# Designing a minibinder against a Bosea anti-sigma factor

## The target and its site

The target was an anti-sigma factor from an unclassified Bosea bacterium, possibly a single domain of the full protein. The binder was a helical miniprotein of 89 residues. Every structure and binding effect described here was computed, and none was measured.

Target sequence: MTGSARDTLLARDLLSAHLRSLQQESPIQVASSDAHTVKPWFAGKVDFSPEVRDLAAQGYPLLGGRLDTIAGRRVGVLVYKRRLHLINVFAWASDAPDTAPALTKRNGYNLLSWTRGGVVYTAVSDLDGDELKQLSQML

Starting binder sequence: MRSRRAQILEAMVAYLVARERGESLAEARERFPDRVPEEELRREFEEMGRRHGFRPGNVTLEDMIEEFEFKADRDPVAAEYLERLRAAA

Predicted structure:
């Protein structure tokens, strides 16, 4: 599969998972607290340690975390909120080198992807793209 | 007369005001008179949930104010309703 075709299928799967989470009773399996409960919750559940930061003081409160499946692989999800908008930050281990955030738009949703420290992150939301980029810079 | 979008917005404000102040929806509607039936308002909240992740229990009046503040320079309707939202807070 070519890189472009793979990226398109991945974006479709990520958006689908995002939309499904919006229809669930709760988008989280572990609730955030000021004691950083989300990062330890991932231990033993995923094969990497995601960067987890509560950004409530910056206007992006961390609601919690969950597990999900993207393209047949188990991924971690950090769930943020910005005003009325839910933000899913999907995360999984990767051998890929670090990359700057790259924005893709699909069906009125923004998908912002970056790789940092052996982890691929993709933030998915209908939040304004510049505000989504601000979140990526603070993680 | 106000557009349907404005009527729906006013109905959502009435709901959030009622919840925030612990009053009935009927009481809040005295301040924010709208003509949106409760079933239509419920459908609009559900649509916001499907699109944004909005849940009535998780969205505050302050969240609405901040969203309209963000939009005010780009949307004259948002700028107009920002004053009403602040008065309700």
């Amino acid at each position: 599969m070519t890189g472009s075709a793979r990226d398109t299928l991945l974006a479709r799967d990520l958006l689908s998972a995002h939309l499904r989470s919006l229809q669930q009773e709760s988008p989280i399996q572990v609730a955030s607290s000021d004691a950083h409960t989300v990062k330890p919750w991932f231990a033993g559940k995923v094969d990497f340690s995601p960067e987890v930061r509560d950004l409530a003081a910056q206007g992006y409160p961390l609601l919690g975390g969950r597990l999900d499946t993207i393209a047949g692989r188990r991924v971690g999800v950090l769930v943020y909120k910005r005003r009325l908008h839910l933000i899913n930050v999907f995360a999984w281990a990767s051998d890929a080198p670090d990359t700057a955030p790259a924005l893709t738009k699909r069906n009125g949703y923004n998908l912002l992807s970056w790789t940092r420290g052996g982890v691929v992150y993709t933030a998915v939301s209908d939040l304004d793209g510049d505000e989504l980029k601000q979140l990526s810079q603070m993680l | 007369m106000r557009s349907r979008r404005a009527q729906i917005l006013e109905a959502m404000v009435a709901y959030l005001v009622a919840r925030e102040r612990g009053e009935s929806l009927a009481e809040a509607r005295e301040r924010f008179p709208d003509r949106v039936p409760e079933e239509e308002l419920r459908r609009e909240f559900e649509e916001m949930g499907r699109r944004h992740g909005f849940r009535p229990g998780n969205v505050t009046l302050e969240d609405m104010i901040e969203e309209f503040e963000f939009k005010a320079d780009r949307d004259p309707v948002a700028a107009e309703y920002l004053e009403r939202l602040r008065a309700a807070a």

The site centred on the target's R83 and L84, in a loop flanked by the strand residues K81, H85 and L86. Around them lay the target's L22, Q24 and E25 at a helix end and its adjoining loop, Y109 on a strand, D126 and D128 in another loop, and E131 on a helix.

In the starting model, the binder's third helix made backbone hydrogen bonds, from R51 to target Y109 and from H52 to the backbone of target L86. H52 also hydrogen-bonded to target D126 and rested against it. In the following binder loop, R55 bonded to the backbone of target L22 and Q24, while V59 lay against target L84.

On the binder's fourth helix, D63 formed a salt bridge with target K81. Binder E67 formed one with target R83, hydrogen-bonded to H85 and packed against L84 and H85. Binder D63, E66 and F70 all leaned on target R83, and F70 also reached D128 and E131.

Each candidate was built on the incumbent, the best design up to that point, and compared with it. Substitutions always refer to the binder.

## Candidate 1: H52L+G53R

Versus the incumbent, H52L+G53R was predicted to bind far worse. No reliable bound arrangement emerged, so only the old contacts could guide interpretation. Leucine could not reproduce the side-chain hydrogen bond from binder H52 to target D126. Binder G53, which had grazed target L22 and L86, became a long, charged residue that may have crowded them. Either substitution could have been responsible.

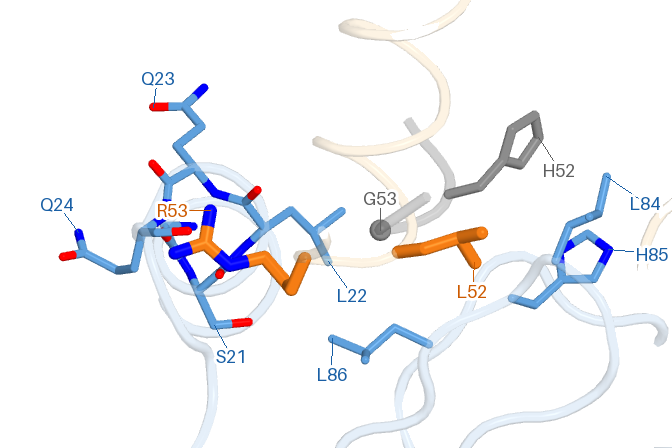
H52L+G53R is laid onto the earlier pose near target L22, L84, H85 and L86, with old side chains gray, new ones orange and target residues blue. The close-ups each come from a single predicted structure, whose polar contacts are dashed; a bond that most other predictions lack is treated as absent in the text.

## Candidate 2: M48Q+F70V

The short version for M48Q+F70V was likely worse binding, as modelled. In the binder's third helix, position 48 lost its faint contact with target L84. Where binder F70 had spanned target R83, D128 and E131, valine only brushed R83. Binder H52 also stopped packing against target D126. A broad ring can cover the aliphatic parts of charged side chains, so the lost coverage was a reasonable explanation, though F70V was not tested alone.

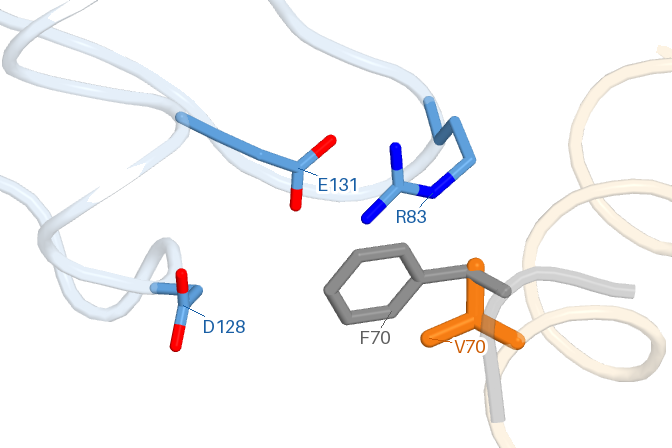
F70V is shown with target R83, D128 and E131.

## Candidate 3: R55Y+V59Y

With R55Y+V59Y in place, the binder plausibly bound the target worse, according to the prediction. Binder Y55 rested on target E25 but gave up arginine's hydrogen bonds to the backbone of L22 and Q24. Binder Y59 kept the packing on target L84 and added a hydrogen bond to its backbone. Elsewhere, binder R50 gained packing on target Q23 and binder E67 on target R83, while H52 lost its packing on D126. The new contacts apparently did not repay the losses.

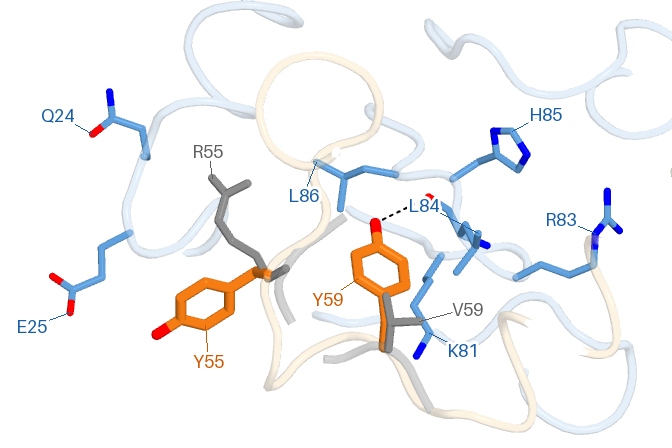
R55Y+V59Y is shown with target residues including Q24, E25 and L84.

## Candidate 4: R51E+H52M

R51E+H52M made the binder bind worse in the prediction, and its placement became uncertain. Binder R51 had bonded to target Y109 through the backbone, which glutamate could in principle also do, but the reversed charge may have been unwelcome near target D126. Methionine, like leucine earlier, was a poor stand-in for histidine as a hydrogen-bond partner of that aspartate. The two effects could not be separated.

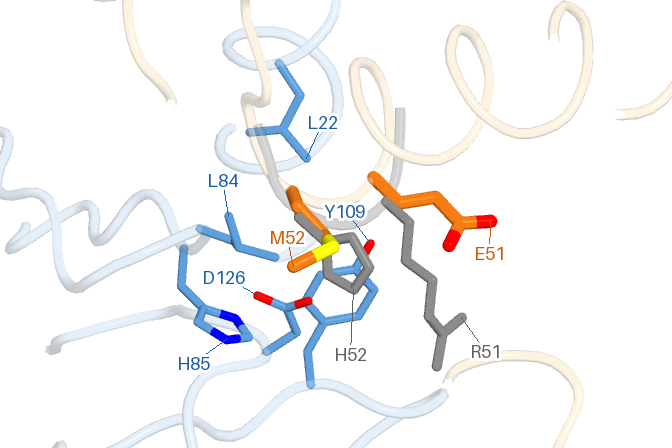
R51E+H52M is shown with target L22, L84, H85, Y109 and D126.

## Candidate 5: R55L+E67M

Compared with the incumbent, R55L+E67M was expected to bind far worse, and it had no dependable position on the target. Both substitutions replaced a charged side chain with a hydrophobic one. Leucine could not donate the hydrogen bonds that binder R55 had made to the target backbone. Methionine could neither pair with target R83 nor readily bond to H85, so two separate polar attachments were probably lost together.

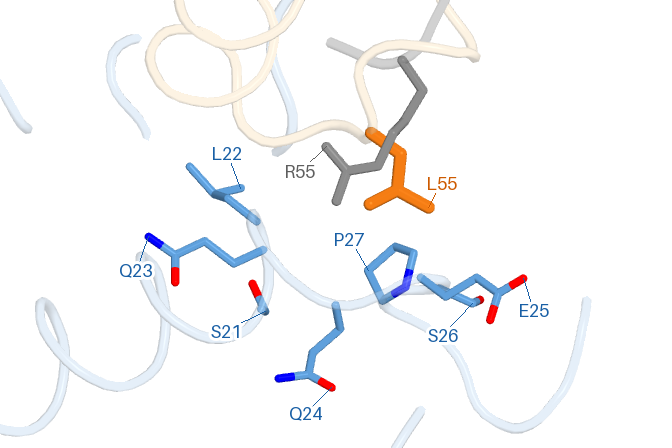
R55L is laid onto the earlier pose beside target residues S21 through P27.

## Candidate 6: R55K+D63L

In brief, R55K+D63L meant much weaker predicted binding. The model could not place this candidate with confidence. Lysine preserved the charge at binder position 55 but lacked arginine's flat guanidinium group, which can bridge neighbouring backbone carbonyls. Leucine at 63 removed the charge that had paired with target K81. The harm may have come from either substitution or both.

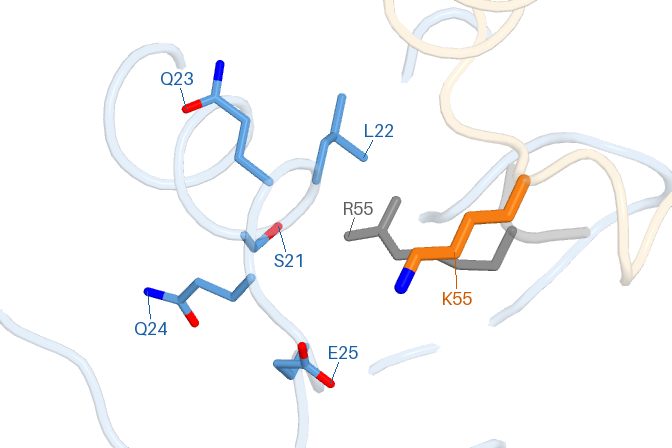
R55K is shown beside target residues S21 through E25.

## Candidate 7: E66Q

Carrying E66Q, the binder was predicted to bind the target about as well as before. Glutamine lay against target R83 just as glutamate had. Binder E66 had made no salt bridge, so a neutral side chain of similar shape apparently served equally well. With no gain, the starting design remained the incumbent.

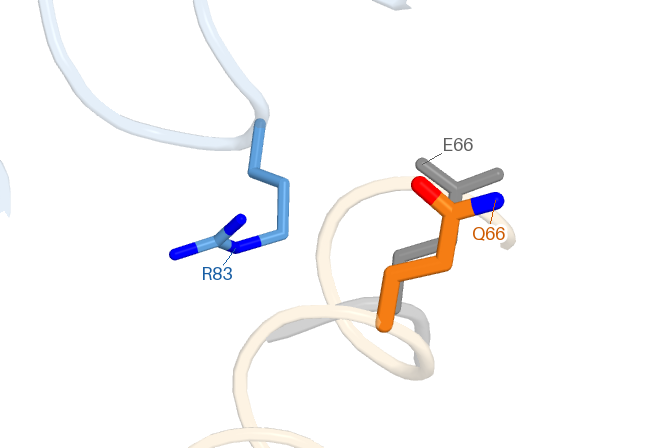
E66Q is shown next to target R83.

## Candidate 8: L25F+G53A

L25F+G53A lowered the binder's predicted affinity and left the complex poorly defined. Binder L25, in the second helix, had made no lasting contact with the target, so any effect there was presumably indirect. At binder position 53, even a methyl group may have crowded target L22 and L86 or disfavoured a loop shape accessible to glycine. That reading also fitted G53R, but neither substitution was isolated.

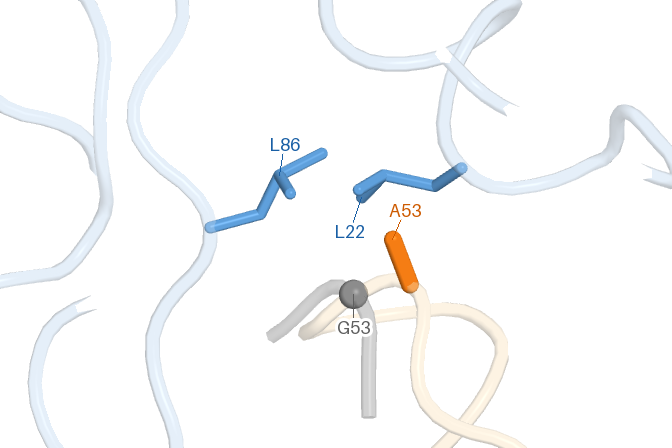
G53A is shown with target L22 and L86.

## Candidate 9: E67R

Against the incumbent, E67R was predicted to bind far worse. No trustworthy complex was obtained, and this time a single substitution was responsible. Binder E67 had paired with target R83 while bonding to H85 and resting against L84 and H85. Arginine probably turned that attraction into repulsion and added bulk as well.

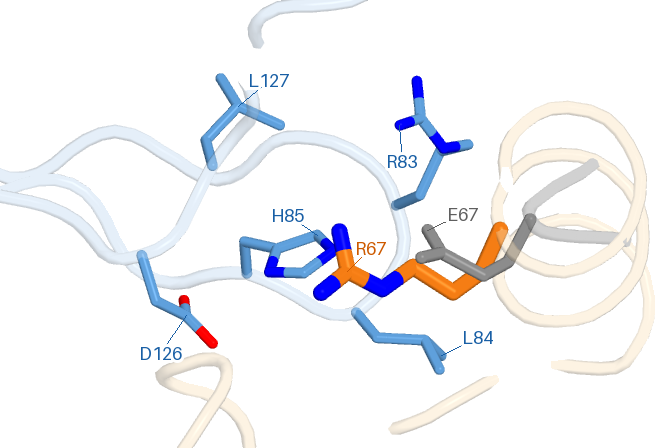
E67R is laid onto the earlier pose near target R83, L84, H85, D126 and L127.

## Candidate 10: D63N+E66A

For D63N+E66A, the computed verdict was much poorer binding, without a settled binding mode. Asparagine kept the shape of binder D63 but could not form its salt bridge with target K81. Alanine removed most of the side chain that had rested on target R83. Since E66Q had been tolerated, the charge at 63 was the likelier one to be missed, although lost packing at 66 remained a possible cause.

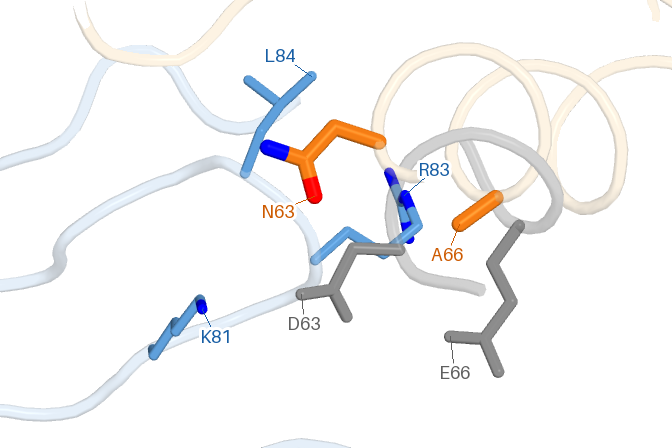
D63N+E66A is shown with target K81, R83 and L84.

## Candidate 11: G57E+M64F

With G57E+M64F in place, the binder plausibly bound better, as computed. In the fourth helix, binder M64 had only skimmed target L84, whereas phenylalanine packed against it. Binder loop position 57 made no persistent target contact before or after. Binder R55 gained a hydrogen bond to the backbone of target E25, while V59 lost its packing on target L84 and H52 its packing on target D126.

Covering a leucine with an aromatic ring was an attractive explanation, but G57E may have contributed by reshaping the loop. Both substitutions were carried forward in the new incumbent.

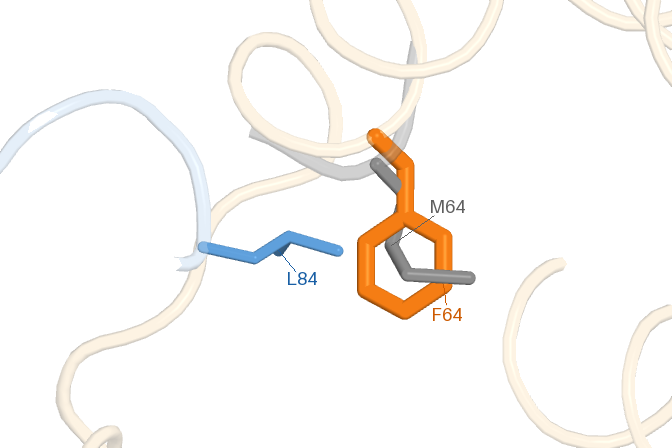
M64F is shown beside target L84.

## Candidate 12: E80R+A88L

E80R+A88L made the binder bind better in the prediction. Both positions lay in its fifth helix, and neither engaged the target consistently before or after. Binder H52 regained its packing on target D126, but R55 lost its bond to the backbone of target Q24, and F64 no longer packed on target L84. These shifts did not explain the gain, which may have arisen within the binder's own fold. This candidate became the incumbent.

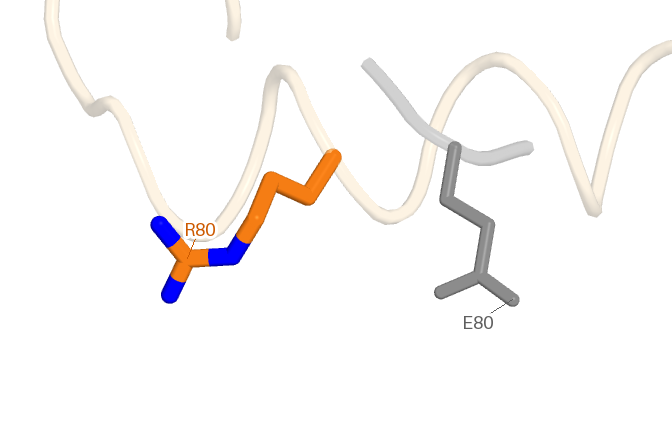
E80R is shown with no target residue close enough to be drawn.

## Candidate 13: Y81L

Versus that incumbent, Y81L was predicted to bind better. Neither tyrosine nor leucine at this position in the binder's fifth helix made sustained contact with the target. However, binder F64 once again packed against target L84. The smaller side chain may have let the helices settle in a way that presented F64 better. Y81L joined the incumbent.

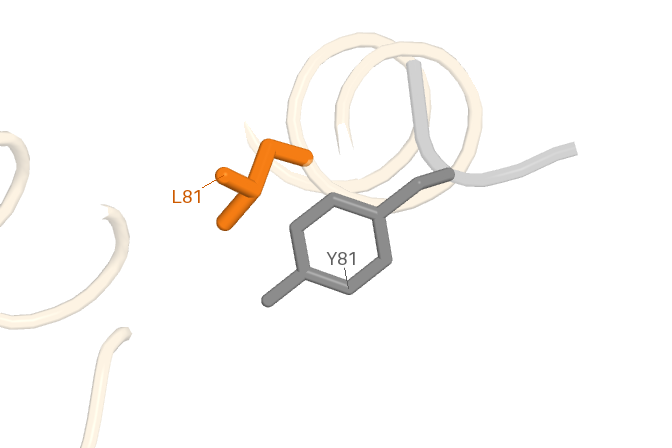
Y81L is shown with the old binder laid onto the new pose and no target residue close enough to be drawn.

## Candidate 14: R50W+E67F

The upshot of R50W+E67F was far weaker expected binding, with no convincing placement on the target. Binder R50, in the third helix, had only lightly touched target L22, and the effect of tryptophan there was unclear. Phenylalanine at 67 offered packing surface but no salt bridge to target R83 or hydrogen bond to H85. That loss could have been enough to explain the result.

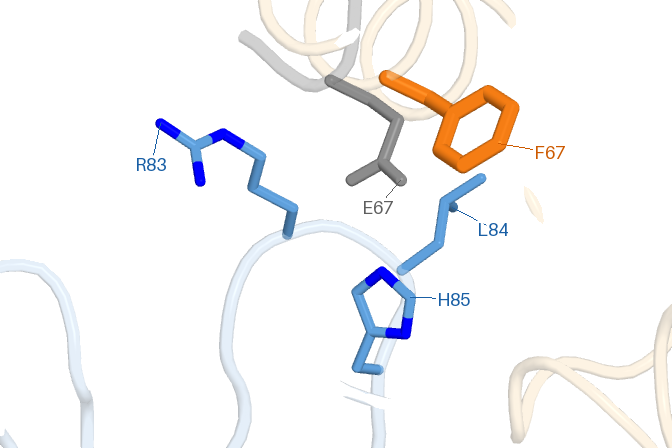
E67F is shown with target R83, L84 and H85.

## Candidate 15: E67Q

With E67Q alone, the binder was predicted to bind far worse, and its position could no longer be assigned reliably. Glutamine retained roughly the size of glutamate and could still hydrogen-bond, so the missing negative charge was the most likely cause. The same exchange had been harmless at binder position 66. Both glutamates touched target R83, but only E67 had formed a salt bridge with it.

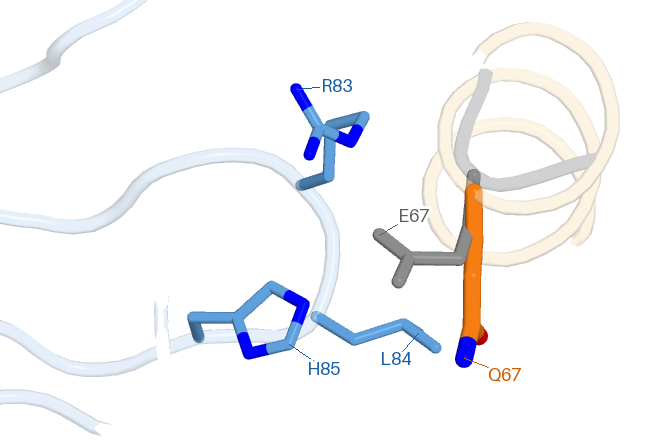
E67Q is laid onto the earlier pose beside target R83, L84 and H85.

## Candidate 16: F64Y+E67L

F64Y+E67L sharply reduced the binder's modelled affinity and yielded no credible bound structure. Tyrosine added a hydroxyl to the ring that had rested on target L84. Leucine removed the carboxylate that had engaged target R83 and H85. Given the other results at binder position 67, E67L was the likelier cause, and little could be concluded about F64Y.

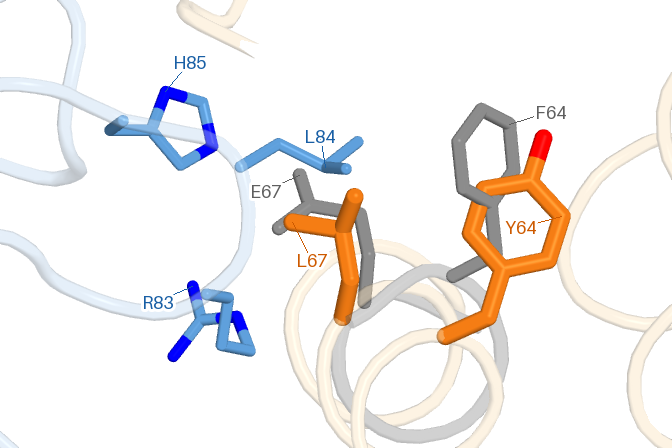
F64Y+E67L is laid onto the earlier pose beside target R83, L84 and H85.

## The best design

Candidate 13 was the best overall, carrying G57E+M64F+E80R+Y81L+A88L. It was predicted to bind far better than the starting design, and its interface was modelled with confidence.

Final binder sequence: MRSRRAQILEAMVAYLVARERGESLAEARERFPDRVPEEELRREFEEMGRRHGFRPENVTLEDFIEEFEFKADRDPVAARLLERLRALA

The original salt bridges survived, as did the hydrogen bonds of binder R51 and H52. Binder H52, F54, F64 and E67 packed around target L84, and binder R55 bonded to the backbone of target E25.

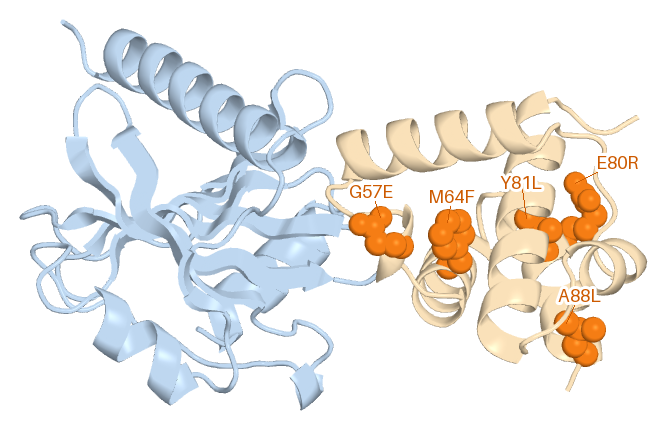
The whole final complex is shown with the target pale blue, the binder pale orange and the side chains that differ from the start as orange spheres.

## What this target wants from a binder

Above all, the predictions favoured glutamate at binder position 67, facing target R83 and H85. Every candidate that replaced it fared far worse, even with glutamine as the only substitution. They also favoured aspartate at 63 for target K81, histidine at 52 for target D126, arginine at 55 for the target backbone, glycine at 53 and a broad ring at 70, although those preferences rested on paired substitutions. Position 66 accepted either glutamate or glutamine.

The predicted gains came with phenylalanine at 64 beside target L84, introduced together with G57E, and with fifth-helix substitutions away from the interface, of which only Y81L was isolated. The predictions therefore favoured keeping the charged and hydrogen-bonding contacts while refining the packing around and behind them. They argued against neutralising or reversing the salt-bridging acids, trading polar contacts for hydrophobic bulk, and crowding the loop at position 53.